# Reshaping a minibinder for an Hpt domain

The surface this binder covers is mostly helical, with a patch of leucines, a rim of acidic side chains, and a neighbouring stretch of small and polar residues. It belongs to an Hpt domain-containing protein from a Calditrichota bacterium, and the sequence shown may be just one domain of that protein.

Target: MGEVLNREELMARVDNDLELLGELIELYREDAPELLEQVRKAIEEHHGPNLKHYAHTLKGAVGNFCAQRAYELAYKLEKAGAENDFSTAAQDYQALVEELQRVEQALDGLASECAAGSSV

The binder has 67 residues and meets the target with two helices.

Starting design: NDEDDDGPNSLYGRYAPRKMEKAERAMLESLRRRLAALGGDDSPEAIATAIRKALIVYQFFLNMLFN

All structures and binding outcomes described here are computed, and none has been measured. A script chooses the substitutions, always in the binder, and each variant is compared with the baseline, the best design so far.

## Lys53Tyr/Val57Thr/Phe60Ile/Asn63Tyr

On helix 2, Lys53 pairs with target Asp17, Val57 and Phe60 touch target Leu24, and Asn63 hydrogen-bonds to target Asn64. What happens when all four change?

Prediction: The variant ranks far lower, with no reliable placement on the target. Disturbing a salt bridge and nonpolar packing together may explain this, but no single substitution can be blamed.

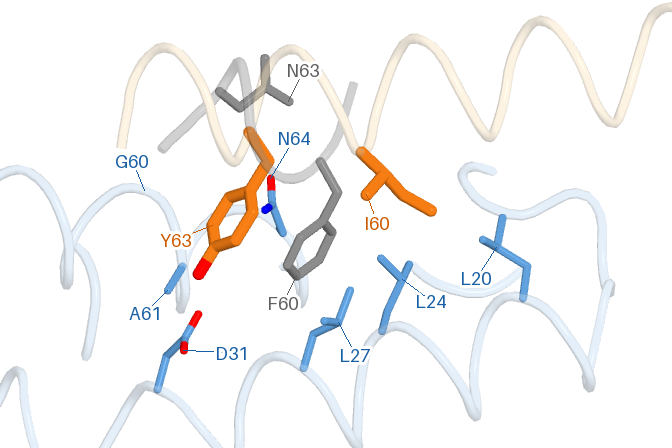
Phe60Ile/Asn63Tyr, with old side chains gray, new ones orange, and target residues, including Leu24, Leu27 and Asn64, blue. Dashes in these pictures mark polar contacts in a single prediction; the text goes by what most predictions agree on, which may be fewer bonds.

## Asp5Glu/Tyr15Ser

Neither loop residue Asp5 nor Tyr15 on helix 1 touches the target consistently. Does replacing them matter?

Prediction: The ranking is about level. The new residues also lack lasting contacts, which probably explains why. The starting design remains the baseline.

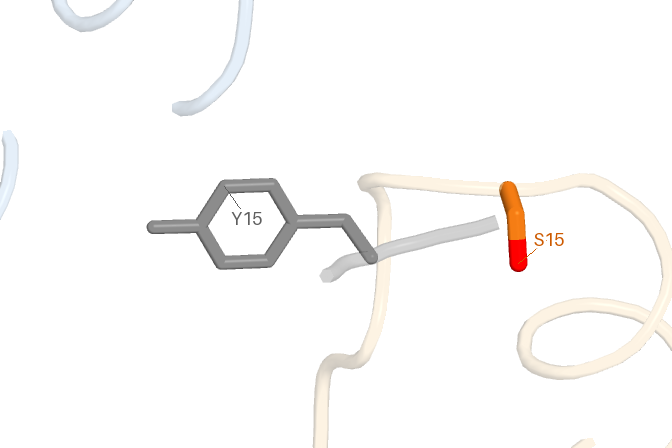
Tyr15Ser, with the old binder overlaid on the new pose and no target residue close enough to draw.

## Ala16Asn/Phe60Tyr

Ala16 on helix 1 has no regular partner, while Phe60 rests against target Leu24 and Asn64. How do more polar replacements fare?

Prediction: This pair ranks higher and becomes the baseline. Tyr60 keeps the ring's contacts, adds target Leu27 and hydrogen-bonds to the backbone of target Tyr28, although binder Ala26 and Val57 lose some packing. Asn16 stays unengaged, so tyrosine is the likelier contributor.

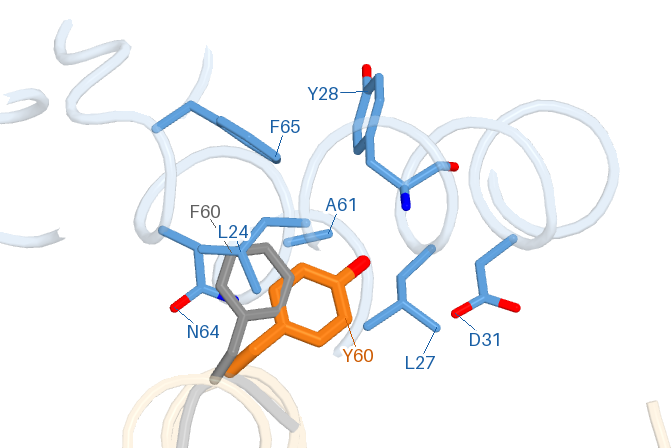
Phe60Tyr among target Leu24, Leu27, Tyr28 and Asn64.

## Lys19His/Met64Asn

Lys19 on helix 1 grazes target His53, and Met64 on helix 2 lies over target Thr57, Gly60 and Ala61. What follows from swapping both?

Prediction: The design ranks lower. His19 has no stable contact. The binder's new Asn64 hydrogen-bonds to target Asn64 and the backbone of target Ala61, but leaves target Thr57 and Gly60. These bonds may not repay the loss of methionine's nonpolar coverage.

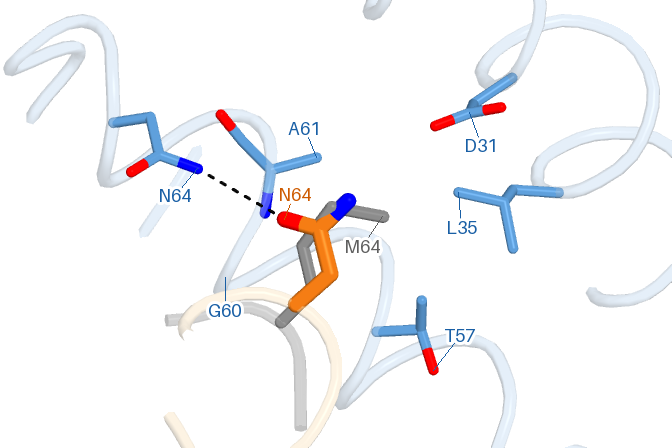
Met64Asn beside target Thr57, Gly60, Ala61 and Asn64.

## Asn1Val/Pro8Leu/Arg33His/Ile56Gln

In the opening loop, Asn1 has no partner and Pro8 touches target Pro49. Arg33 on helix 1 brushes target Glu23, and Ile56 on helix 2 meets target Leu20. Where does this combination rank?

Prediction: It ranks lower. Val1 and Leu8 hold no contacts, and His33 just reaches target Glu19. Gln56 keeps target Leu20 and hydrogen-bonds to the backbone of target Arg13, while binder Lys53 slips off that leucine. Poorer nonpolar packing may outweigh the added bond.

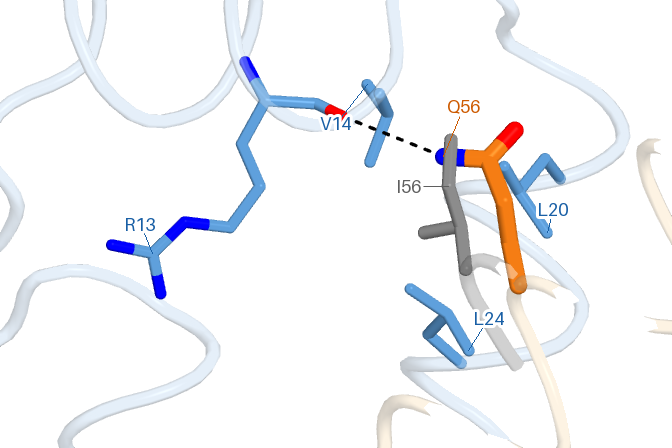
Ile56Gln near target Arg13, Val14, Leu20 and Leu24.

## Asn1Gly/Tyr60Glu

Asn1 makes no lasting contact, whereas Tyr60 sits against target Leu24, Leu27 and Asn64. What do glycine and glutamate do in their places?

Prediction: The variant ranks much lower and yields no dependable complex. A likely cause is replacing a ring with a charge beside leucines, where shedding water is costly.

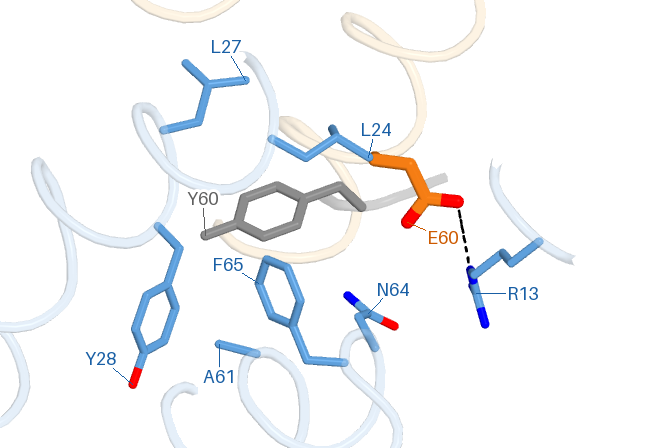
Tyr60Glu with target Leu24, Leu27, Tyr28 and Phe65.

## Asp6His/Gln59Tyr/Met64Asn/Asn67Gln

Loop residue Asp6 is unengaged, Gln59 on helix 2 skims target Asn64, and terminal Asn67 skims target His56. Met64 covers target Thr57, Gly60 and Ala61. How does changing this set play out?

Prediction: It ranks far below the baseline, and its position is uncertain. Met64Asn again accompanies a decline, though the other substitutions could share responsibility.

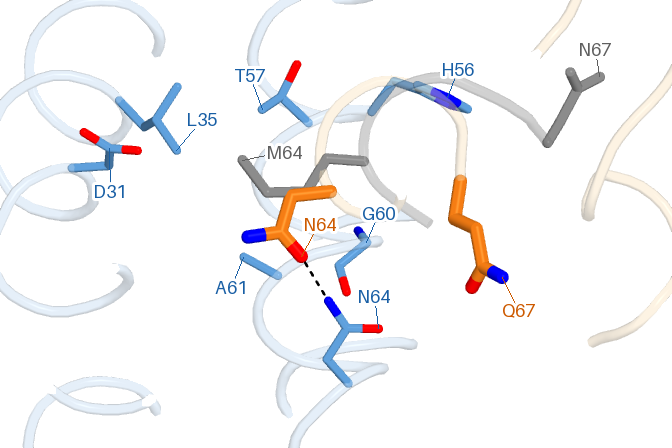
Met64Asn/Asn67Gln near target His56, Thr57, Gly60 and Ala61.

## Leu11Glu/Lys19Leu

On helix 1, Leu11 has no steady partner and Lys19 only grazes target His53. Does shifting the charge here make a difference?

Prediction: The result ranks higher, and both substitutions carry forward. Neither new residue holds a contact, but binder Lys22 gains a salt bridge to target Glu30, and binder Ala26 regains target Leu27. The benefit may be indirect, through a shift in how the helix sits.

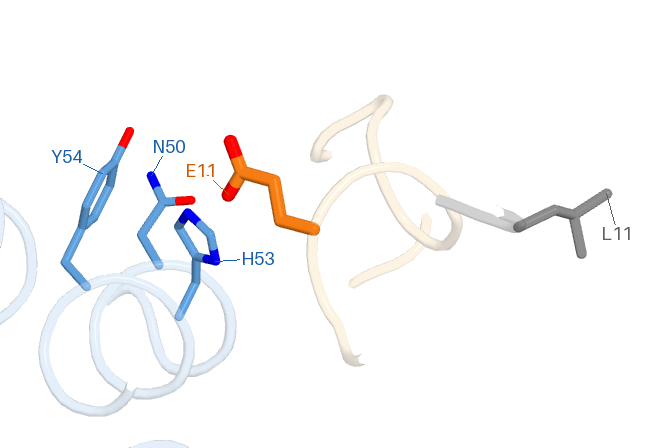
Leu11Glu near target Asn50, His53 and Tyr54, with the old binder overlaid on the new pose.

## Tyr12Pro/Tyr60Phe

Tyr12 on helix 1 leans on target His53. Tyr60 now hydrogen-bonds to target Asp31 as well as the backbone of target Tyr28. What if both binder tyrosines go?

Prediction: The design ranks lower. Pro12 loses the histidine contact, and Phe60 loses both of those bonds and its packing against target Leu27 and Tyr28. This suggests the hydroxyl matters, although proline may contribute.

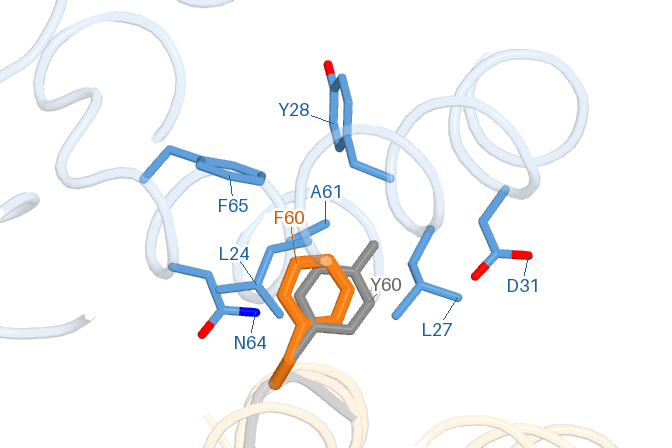
Tyr60Phe among target Leu24, Leu27, Tyr28 and Asp31.

## Val57Trp/Gln59Leu

Val57 lightly touches target Leu20, Glu23, Leu24 and Leu27, while Gln59 brushes target Asn64. What comes of adding nonpolar bulk?

Prediction: The variant ranks far lower, without a trustworthy bound arrangement. Valine's light contacts may mark a space too tight for tryptophan, though Gln59Leu is not tested separately.

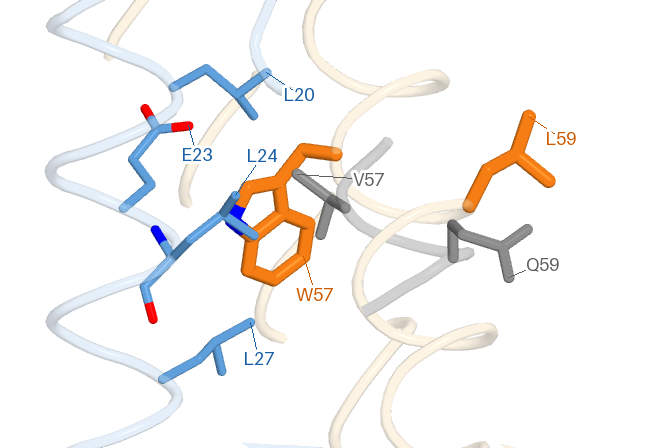
Val57Trp/Gln59Leu with target Leu20, Glu23, Leu24 and Leu27.

## Glu11Ser/Ile56Asp

Glu11 has no consistent contact, and Ile56 rests on target Leu20. How do serine and aspartate compare?

Prediction: They rank much lower, and the binder cannot be placed reliably. Aspartate probably suits neither the leucine nor the acidic rim nearby, consistent with the earlier decline involving Ile56Gln.

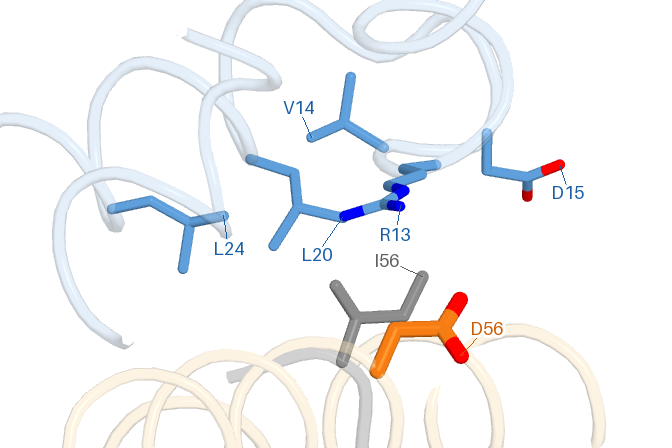
Ile56Asp near target Arg13, Asp15 and Leu20, with the variant overlaid on the earlier design's pose.

## Lys53Ile/Phe61Met/Leu65His/Asn67Gln

Lys53 pairs with target Asp17, and Phe61, further along helix 2, touches target Leu27. Near the chain's end, Leu65 and Asn67 make backbone hydrogen bonds to target His56 and Lys59, respectively. What is the effect of replacing them together?

Prediction: This set ranks far lower and gives no convincing complex. Losing both a salt bridge and an aromatic contact is a plausible cause, but the effects cannot be separated.

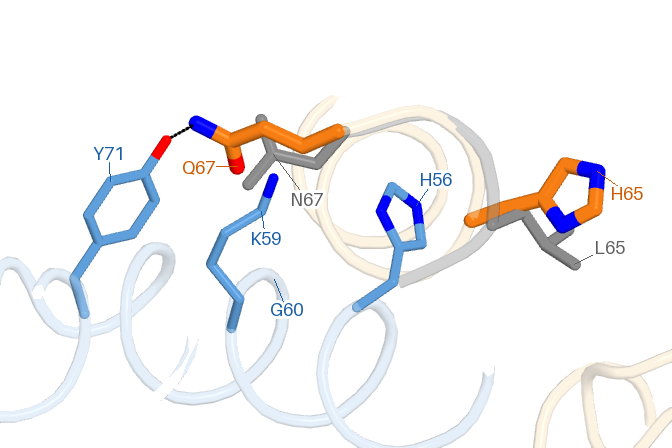
Leu65His/Asn67Gln beside target His56, Lys59, Gly60 and Tyr71.

## Met64His/Leu65Ala

Met64 lies against target Asp31, Thr57 and Ala61, and Leu65 has its backbone bond to target His56. How does the end of helix 2 respond?

Prediction: The variant ranks lower. His64 covers target Thr57, Gly60 and Ala61, but Ala65 disengages and binder Lys22 loses target Glu30. Since alanine has the same backbone as leucine, the lost bond suggests a local shift.

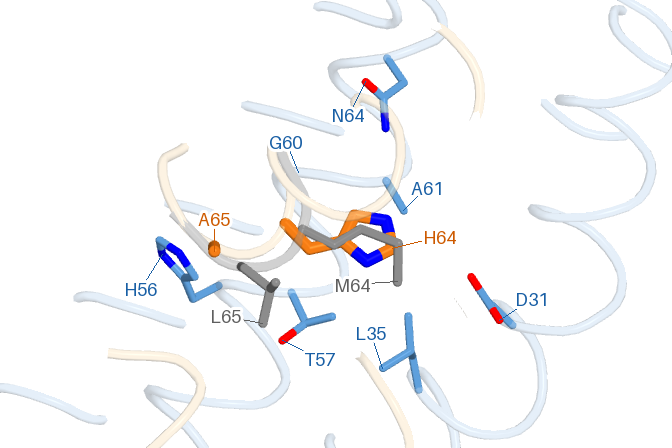
Met64His/Leu65Ala near target Asp31, His56, Thr57 and Ala61.

## Tyr60Trp/Phe61Ile

Tyr60 bonds to target Tyr28 and Asp31, and both it and Phe61 touch target Leu27. What do a larger ring and a branched neighbour bring?

Prediction: Together they rank far lower. Trp60 reaches target Val14 but lacks those bonds, and neither new residue holds target Leu27. The larger ring seems to sit differently, and the loss of Phe61 may compound the cost.

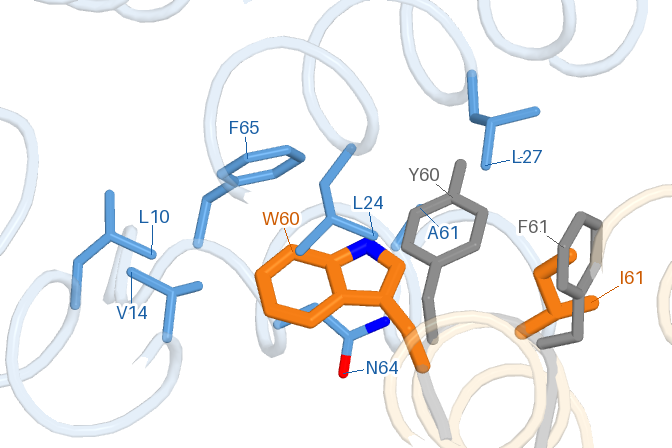
Tyr60Trp/Phe61Ile among target Val14, Leu24, Leu27 and Phe65.

## Asp5Asn/Tyr60Leu

In this baseline, Asp5 hydrogen-bonds to target His47, and the partners of Tyr60 include target Leu24, Leu27 and Phe65. Where do asparagine and leucine leave the design?

Prediction: It ranks far lower, with no clear docking position. Leucine offers neither a flat ring nor a hydroxyl, so nonpolar character alone is probably insufficient at position 60.

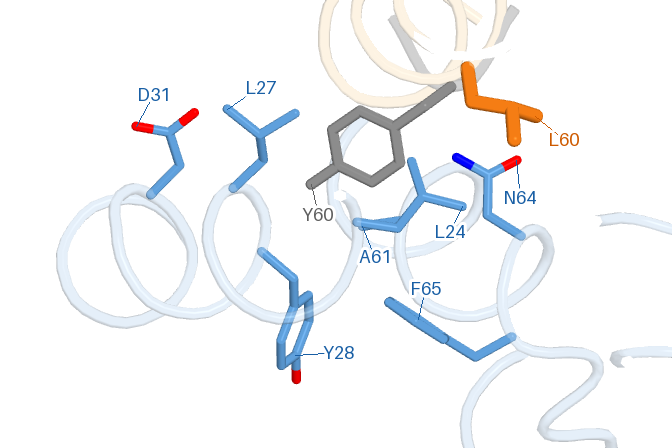
Tyr60Leu with target Leu24, Leu27, Tyr28 and Asp31.

## Asp5Glu/Ala26Val

Asp5 bonds to target His47, and Ala26 on helix 1 touches target Leu27. What happens when each grows a little?

Prediction: The variant ranks higher and takes over as baseline. Glu5 loses the bond, Val26 keeps the leucine contact, and binder Met64 regains target Gly60. Valine may fit more snugly, though the contacts alone do not explain the gain.

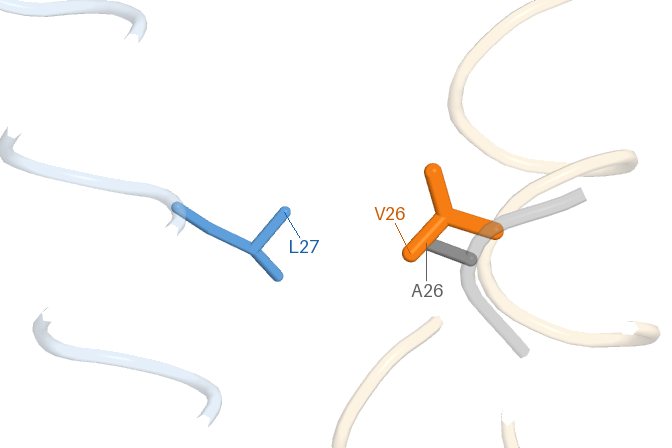
Ala26Val beside target Leu27.

## Tyr12Pro/Tyr15Ser/Pro17Ala/Lys53His

Tyr12, Tyr15 and Pro17 on helix 1 currently lack stable contacts. Lys53 touches target Leu20 and forms a salt bridge with target Asp17. How does changing both regions turn out?

Prediction: The design ranks higher, and all four substitutions are kept. Binder His53 trades the salt bridge for a hydrogen bond to target Asp15 while still touching target Asp17 and Leu20. Pro12 and Ser15 meet the target's own His53, with Ser15 hydrogen-bonding to it. Ala17 stays unengaged, but binder Glu11 now bonds to target Tyr54. Relocating a proline toward the start of helix 1 may help it settle, though no substitution can take sole credit.

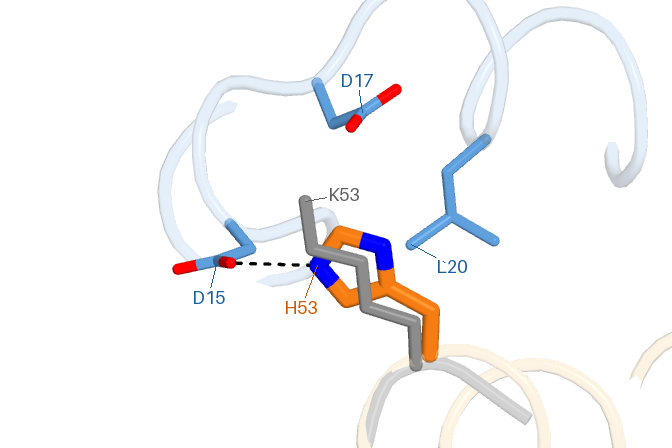
Lys53His beside target Asp15, Asp17 and Leu20.

## The resulting design

The best design overall ranks far higher than the start, and its interface is predicted with confidence. It carries Asp5Glu/Leu11Glu/Tyr12Pro/Tyr15Ser/Ala16Asn/Pro17Ala/Lys19Leu/Ala26Val/Lys53His/Phe60Tyr.

Final design: NDEDEDGPNSEPGRSNARLMEKAERVMLESLRRRLAALGGDDSPEAIATAIRHALIVYQYFLNMLFN

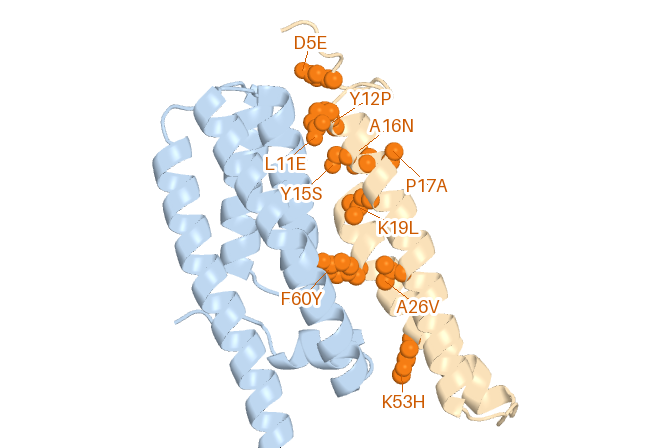
The whole final complex, with the target pale blue, the binder pale orange, and side chains that differ from the start as orange spheres.

## What this target wants from a binder

Every variant combines substitutions, so preferences at single positions are inferences. The predictions most consistently favor tyrosine at binder position 60, where the ring covers target Leu24 and Leu27 and the hydroxyl can reach target Asp31 and the backbone of target Tyr28. Around it they favor nonpolar side chains: Val26 and Phe61 against target Leu27, Ile56 against target Leu20, and flexible Met64 over target Thr57, Gly60 and Ala61.

At the rim, the favored design offers polar partners. Binder Lys22 pairs with target Glu30 and Asp31, binder Arg33 and Arg34 with target Glu23, and binder Arg52 and His53 with target Asp15. Binder Glu11, Ser15 and Asn63 add hydrogen bonds to target Tyr54, His53 and Asn64, respectively.

The predictions disfavor variants that replace binder Tyr60 or Phe61, put polar side chains at 56 or 64, or crowd position 57. An added hydrogen bond does not appear to be worth giving up nonpolar packing on this surface.